# Nanobody design against bacterial imidazole glycerol phosphate synthase subunit HisH

Target sequence, HisH: MIALIDYGSGNLRSVQRALMKVGADVRVVSKPEELKDARAVVLPGVGAFDDCVNALNKQHMLAASKEFMKTGRPFLGICVGYQALFEKSEEFNSCAAGLGIFKGKVVRFAEKPGLKIPQIGWNQIEVAKQDCPLFKGIASGSYVYFVHSFFPQPMDTSIVATRTDYGQPFASSVWKDNVYATQFHPEKSQKIGLQLLKNFVKLAAN

Starting nanobody, numbered sequentially along the chain: QVQLQESGGGLVQAGGSLRLSCAASGNTFSGYVMGWYRQAPGKEREFVAAIDDDGDTDYADSVKGRFTISRDNAKNTVYLQMNSLKPEDTAVYYCASLLGGYWGQGTQVTVSS

Co-folded model of the target and the binder:
């Protein structure tokens, strides 16, 4: 069983449908005790950093997610769920503390002539960690779907699984131990996104 | 095209100090995290220290309290002050930028017992 955390995110049903399409036994969960027996956890999210972190904290799911990661079972953060793994955000009026699993902060794209912020649309990923299980069967240069103005800036580059260029390079995904996260939306990335989710579901299988 | 150039390595006795420098091309320094990594013979490259554009730092547990990372934005240079050096600190030290996309050629640090 793969637990999909429901804190009211706008992409919950899209993520649920994509996981089911690749063969996952997925349950939508909103309480800490529901993570106890999960084989893997998915944290979705769209919108503001503080809204995600505060909603998770209110449900006691922030601490529960941290405890789940200690089990060594797979964890996947998507978009704001990726950002929430970091310490803090430079998002306007942000004051919530993220999980701090990874050192670093969430920053906005720098203004440049002709660069539209948010990034909305398809962009390429460069695979930086060839042994990352999520990218099995996914070539460097593959297109995935982005919709964001902010991204995490890891202090330790060794966790960077993919890089993407949008006016500047940024860490489009990370991986360390059992924790994976993507800034892009695999649930909206067609064949490449479904392959990534299928790879994640395989990690959860006994 | 980004170039990173380390300097300041050498031979030092245990307990001694060295200061490493990394000069960066300007378009990859401003606004980015700069880091130091090291690789001993036969071992994997490991994280040593990093500093972001606001001056916030992070250190590996093995070097906390002994090493200090700093940056000079006017010179596009990052420094690593290494104090209380141990033989275990012997390695080639690398500067890195742009999420591990660019690395210097490295500078050898050798700590004799």
């Amino acid at each position: 069983m793969i637990a999909l955390i429901d804190y009211g995110s706008g992409n919950l049903r899209s993520v649920q449908r994509a996981l089911m399409k690749v063969g996952a036994d997925v349950r939508v969960v909103s309480k800490p005790e529901e993570l106890k027996d999960a084989r893997a956890v998915v944290l979705p999210g769209v919108g503001a950093f503080d809204d995600c972190v505060n909603a998770l904290n209110k449900q006691h799911m922030l601490a529960a997610s941290k405890e789940f990661m200690k089990t060594g079972r797979p964890f996947l953060g998507i978009c704001v769920g990726y950002q929430a793994l970091f310490e803090k955000s430079e998002e306007f009026n942000s004051c919530a503390a993220g999980l701090g699993i990874f050192k670093g902060k969430v920053v906005r794209f720098a203004e440049k002539p002709g660069l539209k912020i948010p990034q909305i649309g398809w962009n390429q990923i460069e695979v930086a960690k060839q042994d990352c299980p999520l990218f099995k069967g996914i070539a460097s240069g593959s297109y995935v779907y982005f919709v964001h103005s902010f991204f995490p800036q890891p202090m330790d580059t060794s966790i960077v699984a993919t890089r993407t260029d949008y006016g500047q390079p940024f860490a489009s995904s990370v991986w360390k131990d059992n924790v994976y996260a993507t800034q892009f939306h695999p649930e909206k990335s067609q064949k490449i996104g479904l392959q990534l989710l299928k790879n994640f579901v395989k990690l959860a299988a006994n | 095209q980004v170039q990173l150039q380390e300097s300041g390595g050498g031979l030092v006795q245990a307990g001694g100090s060295l200061r490493l420098s990394c000069a960066a091309s300007g378009n990859t320094f401003s606004g980015y995290v700069m880091g130091w990594y090291r690789q001993a013979p036969g071992k994997e490259r490991e994280f040593v220290a990093a500093i972001d554009d606001d001056g916030d730092t992070d250190y590996a547990d093995s070097v906390k309290g002994r090493f200090t990372i700093s940056r000079d934005n006017a010179k596009n240079t990052v420094y690593l002050q290494m104090n209380s050096l141990k033989p275990e600190d012997t390695a080639v030290y690398y500067c890195a930028s742009l999420l591990g996309g660019y690395w210097g050629q490295g500078t050898q640090v050798t700590v004799s017992s």

All structures and binding outcomes here were predicted, with no experimental measurements behind them.

## L99A

The L99A mutant was compared with the starting design, and its predicted binding was better. In the binder's CDR3, Leu99 had made a backbone hydrogen bond to target Arg163 and rested against Arg163, Pro169, Phe170 and Ala171. Alanine kept all of this except the Pro169 contact, suggesting that the site had no need of leucine's bulk. Elsewhere, binder Tyr32 met target Gln168, and binder Tyr37 lost its hydrogen bond to target Asp156. This mutant became the reference, the design on which the next mutation was made.

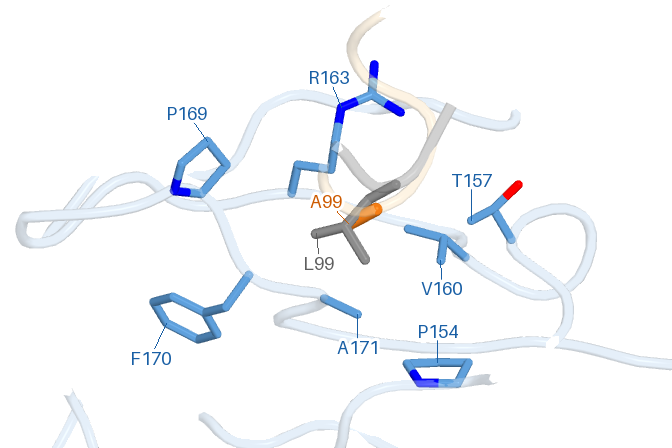
L99A, with the old side chain in gray, the new one in orange, and target residues including Arg163, Pro169, Phe170 and Ala171 in blue. These views use one predicted model apiece and draw its polar contacts as dashes; the discussion ignores those that don't recur across predictions.

## D58F

D58F was predicted to make the nanobody a far weaker binder than the reference. Asp58, in CDR2, had lain against target Lys103 and Met155. The mutant could not be placed reliably on the target, so there were no new contacts to explain the loss. Asp58 was retained.

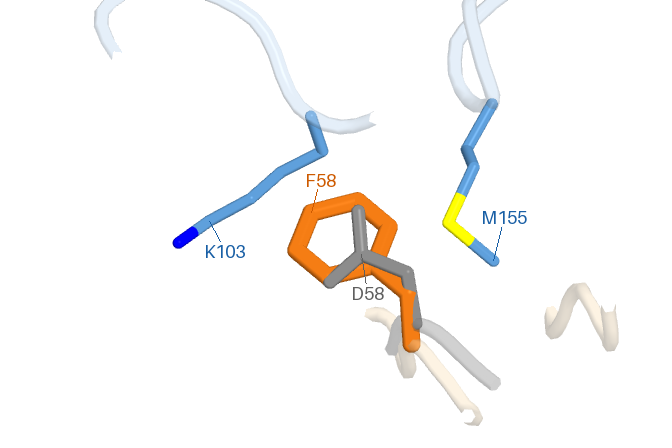
D58F, shown with target Lys103 and Met155.

## D52N

The computed effect of D52N on binding was favorable. CDR2 residue Asp52 had formed a salt bridge with target Lys105 in the starting design, but in the reference it only grazed Lys105 and Met155. Asparagine settled against Met155. A neutral amide of similar size probably cost less to bury beside methionine than a poorly paired carboxylate. D52N joined L99A in the reference.

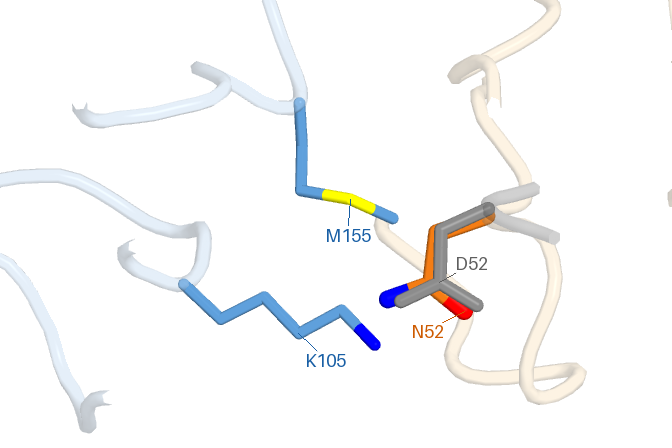
D52N, shown with target Lys105 and Met155.

## D58Q

Following D58Q, the target was expected to be bound far less well than by the reference. Glutamine lay against target Lys103 and Met155 just as aspartate had, so the contacts did not explain the drop. The longer side chain or the loss of negative charge near Lys103 may have mattered. The mutation was discarded.

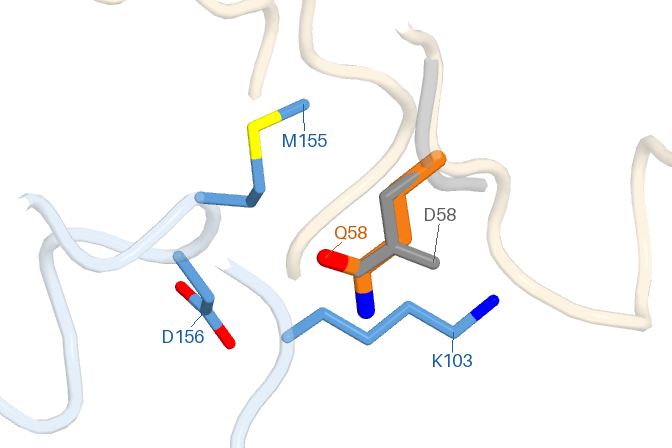
D58Q beside target Lys103, Met155 and Asp156.

## N52R

When N52R was tried, modelled binding dropped sharply. Arginine gave up the contact that Asn52 had made with target Met155, leaned on Lys105 and brought its positive charge close to Lys88. Binder Asp54 also lost its salt bridge to target Lys105, along with its proximity to Glu90. A long cationic side chain appeared poorly suited to these lysines, and Asn52 stayed.

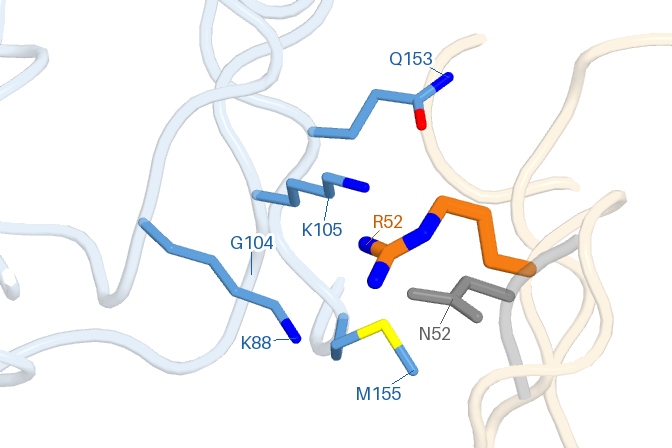
N52R among target Lys88, Lys105, Gln153 and Met155.

## G100P

Owing to G100P, the complex was predicted to weaken greatly. Gly100, in CDR3, had made a backbone hydrogen bond to target Arg163, whereas proline sat against Thr157, Ser158 and Val160. Binder Ala99 also lost its backbone bond to Arg163 and picked up Val160. Further away, binder Tyr32 and Val33 parted from target Gln168 and Gln153, respectively, while binder Tyr37 regained its bond to Asp156.

Proline restricts the backbone and lacks an amide hydrogen, and it probably changed how the loop was seated. The mutation was not kept.

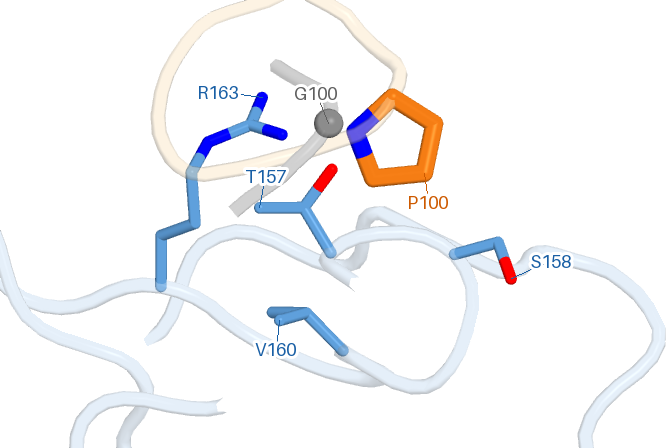
G100P, with the old binder laid onto the new pose, near target Thr157, Ser158, Val160 and Arg163.

## T57G

Set against the reference, the T57G mutant was computed to bind far worse. This CDR2 position only brushed target Met155 with either residue. However, binder Asp56 lost its salt bridge to target Lys88, and binder Ala99 came away from Phe170 and Ala171, although the bond from binder Tyr37 to target Asp156 returned. The branched threonine may have braced a backbone that glycine left too loose. Thr57 was retained.

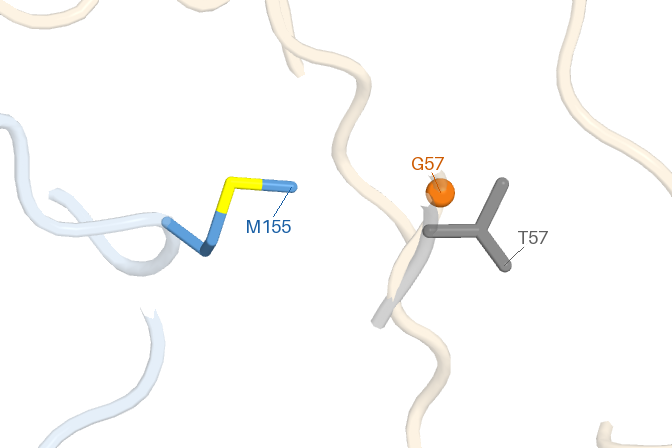
T57G, shown with target Met155.

## Y102F

Y102F was predicted to leave the binder about as potent as the reference. Tyr102, at the end of CDR3, had only marginal contact with target Pro169, and phenylalanine had no persistent partner on the target. The hydroxyl therefore seemed to contribute little. The reference remained unchanged.

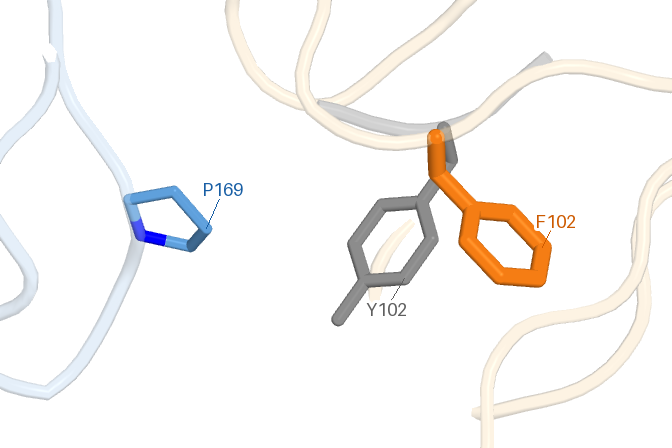
Y102F, shown with target Pro169.

## G100A

The modelled effect of G100A on binding was strongly detrimental. Alanine lost the backbone hydrogen bond to target Arg163 and only skimmed Arg163 and Pro169. Binder Leu98 shifted from target Pro169 to Thr157. As with proline, binder Tyr32 and Val33 lost their contacts with Gln168 and Gln153, and Tyr37 regained its bond to Asp156.

Since even a methyl group was costly, the loop probably needed either the small size or the unusual backbone angles of glycine. Gly100 stayed.

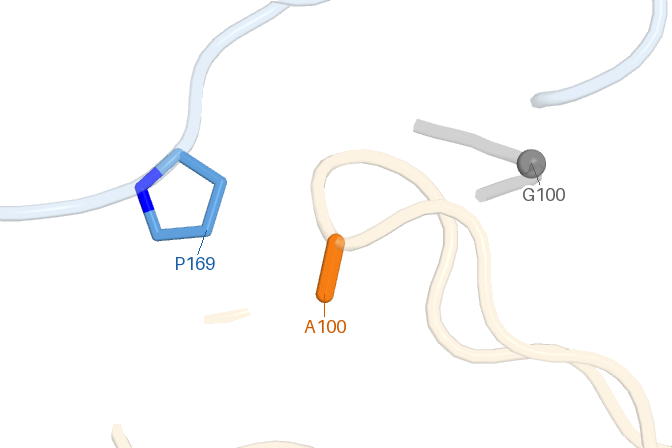
G100A, with the old binder laid onto the new pose, near target Pro169.

## G101R

Following G101R, the target was expected to be bound better than by the reference. Gly101, in CDR3, had scarcely reached target Arg163. Arginine formed salt bridges with target Glu126 and Asp165 and lay against Pro169.

There were apparent costs: the new charge sat near target Arg163, binder Gly100 lost its backbone bond to that residue, and binder Asp53 came close to target Glu90. Pairing with the acidic residues presumably outweighed them. The result also suggested that the lost hydrogen bond alone had not explained the outcomes at position 100. G101R was carried forward with L99A and D52N.

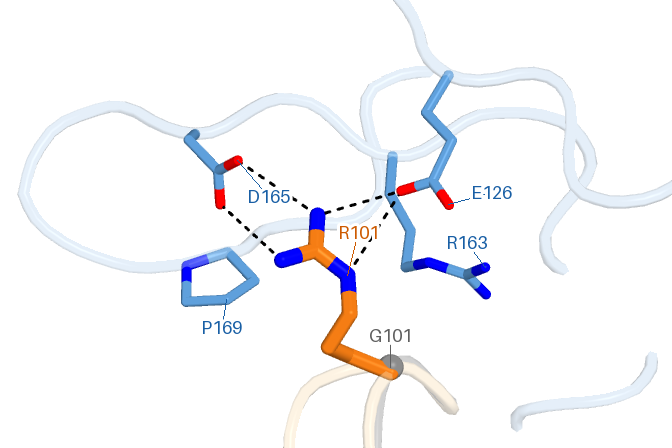
G101R among target Glu126, Arg163, Asp165 and Pro169.

## D54H

With D54H, predicted binding fell. Asp54, in CDR2, had formed a salt bridge with target Lys105 while lying near the like-charged Glu90, and histidine hardly engaged either. Binder Asp53 also lost both its bridge to Lys105 and its proximity to Glu90, and Asn52 left target Met155. New contacts of binder Tyr37 with Thr157 and binder Arg101 with Arg163 did not compensate. Holding Lys105 seemed to be worth more than relieving the repulsion, and Asp54 was kept.

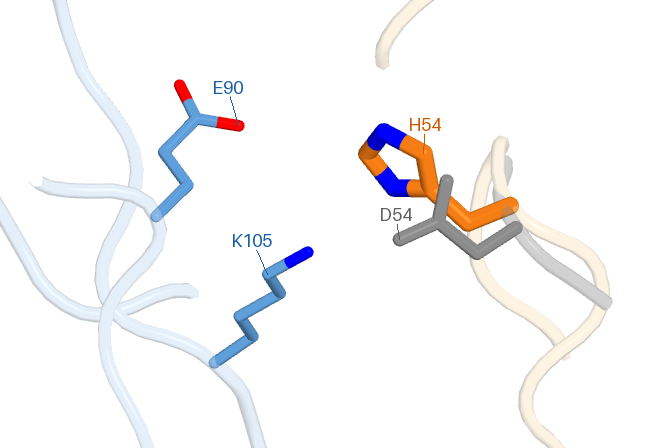
D54H beside target Glu90 and Lys105.

## N52Y

N52Y greatly weakened the predicted complex. Asn52 had rested on target Met155, but the tyrosine mutant gave no dependable binding arrangement to inspect. Taken with the arginine result, this suggested limited room for large side chains at position 52. The mutation was discarded.

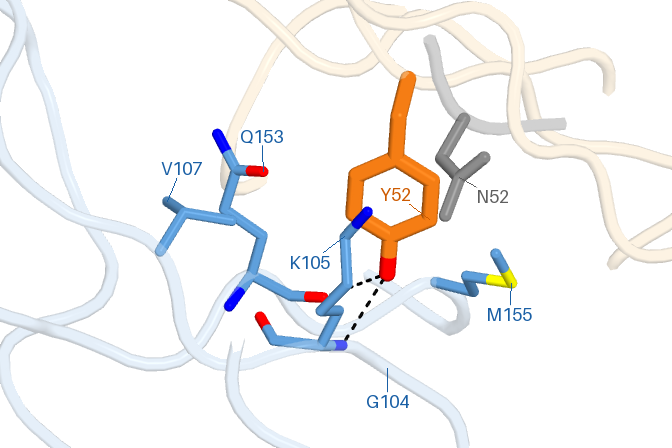
N52Y, shown with target Lys105, Val107, Gln153 and Met155.

## D53W

The D53W mutant was assessed against the reference, and its computed binding was about equivalent. Asp53, in CDR2, had paired with target Lys105 at the price of sitting near Glu90. Tryptophan hydrogen-bonded to Glu90 and spread across Glu90, Lys105, Val107 and Gln153. Binder Asp56 switched its salt bridge from target Lys88 to Lys105, and binder Val33 gained a backbone bond to Gln153. The broader contact apparently only balanced the charge pairing given up, and the mutation was not adopted.

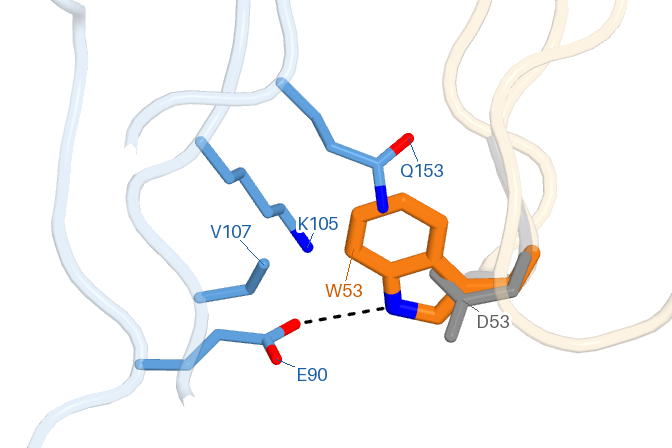
D53W among target Glu90, Lys105, Val107 and Gln153.

## I51Y

I51Y was predicted to render the binder less potent than the reference. Both residues at this CDR2 position made only glancing contact with target Met155. Binder Gly100 recovered its backbone bond to target Arg163, and binder Asp53 and Asp54 were no longer close to Glu90. These seemingly helpful changes did not explain the loss, though the larger ring may have disturbed the nanobody's own packing. Ile51 stayed.

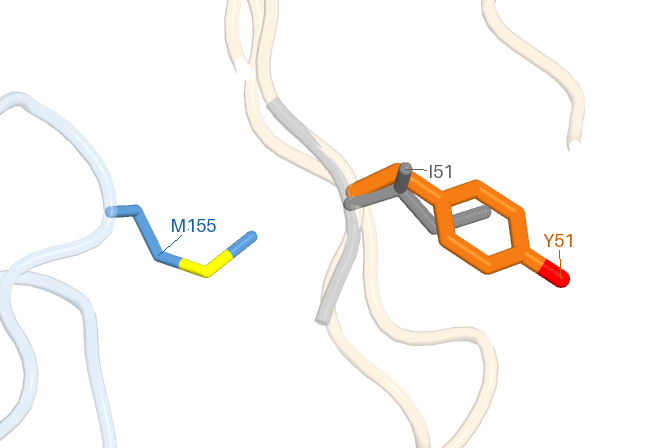
I51Y, shown with target Met155.

## D58G

The predicted effect of D58G on binding was detrimental. Where aspartate had lain against target Lys103 and Met155, glycine kept only a faint contact with Lys103. Binder Asp53 also lost its salt bridge to target Lys105 and its proximity to Glu90. Phenylalanine, glutamine and glycine had all fared worse here, consistent with a preference for a short acidic side chain. Asp58 was retained.

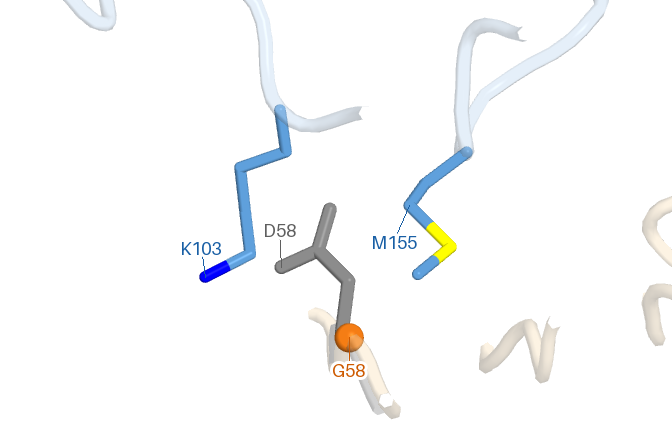
D58G beside target Lys103 and Met155.

## L98M

With L98M, the modelled complex stayed about as strong as before. Methionine rested on target Pro169, as leucine had at this CDR3 position. Target Thr157 traded a hydrogen bond with binder Tyr37 for packing against it, and gained bonds to the backbone of binder Ala99 and Gly100. These changes appeared to cancel, and Leu98 was kept.

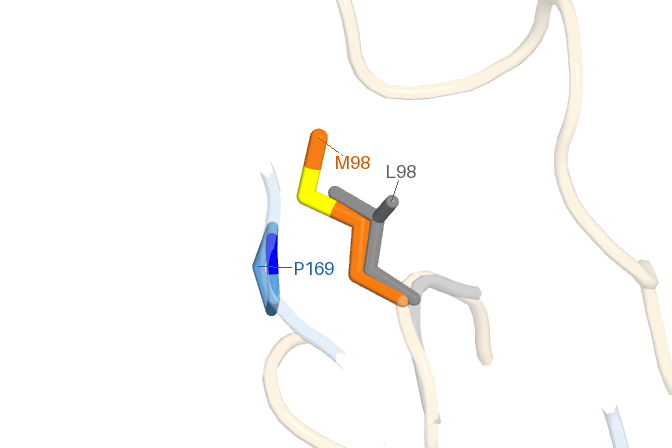
L98M, shown with target Pro169.

## The final design and what the predictions favored

The best design carried L99A, D52N and G101R. It was predicted to bind far better than the starting nanobody, and its interface was modelled with confidence.

Final sequence: QVQLQESGGGLVQAGGSLRLSCAASGNTFSGYVMGWYRQAPGKEREFVAAINDDGDTDYADSVKGRFTISRDNAKNTVYLQMNSLKPEDTAVYYCASLAGRYWGQGTQVTVSS

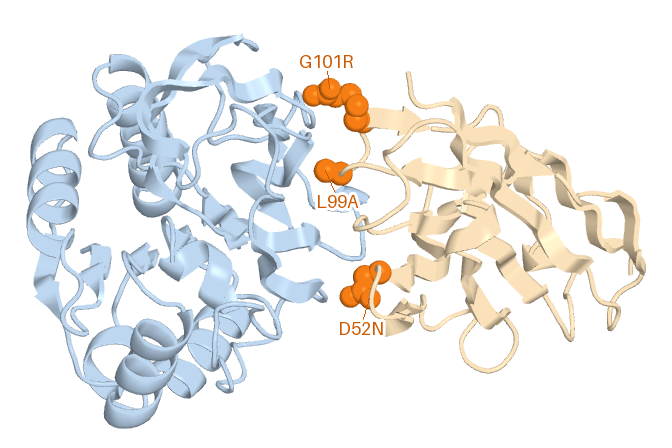
The whole final complex, with the target in pale blue, the binder in pale orange, and the side chains changed by L99A, D52N and G101R as orange spheres.

In CDR3, the predictions favored a small residue at 99 against target Arg163, Phe170 and Ala171, glycine at 100, and arginine at 101 to reach target Glu126 and Asp165. Either leucine or methionine at 98 served to cover target Pro169.

In CDR2, they favored a compact, neutral asparagine at 52 against target Met155, with acidic residues facing the target's lysines: Asp54 at Lys105 and Asp58 at Lys103. Position 53 accepted aspartate or tryptophan. The interface also rested on binder residues that were never varied: Asp56 at target Lys88, Gly31 and Val33 at Gln153, Val33 and Ala50 at Met155, Tyr32 at Gln168, and framework Tyr37 and Phe47 at Thr157 and Asp156, respectively.

The predictions argued against bulk at binder position 52, removing the acid at 54 or 58, and replacing Gly100. They also favored keeping Ile51 and Thr57, which hardly met the target yet proved costly to change.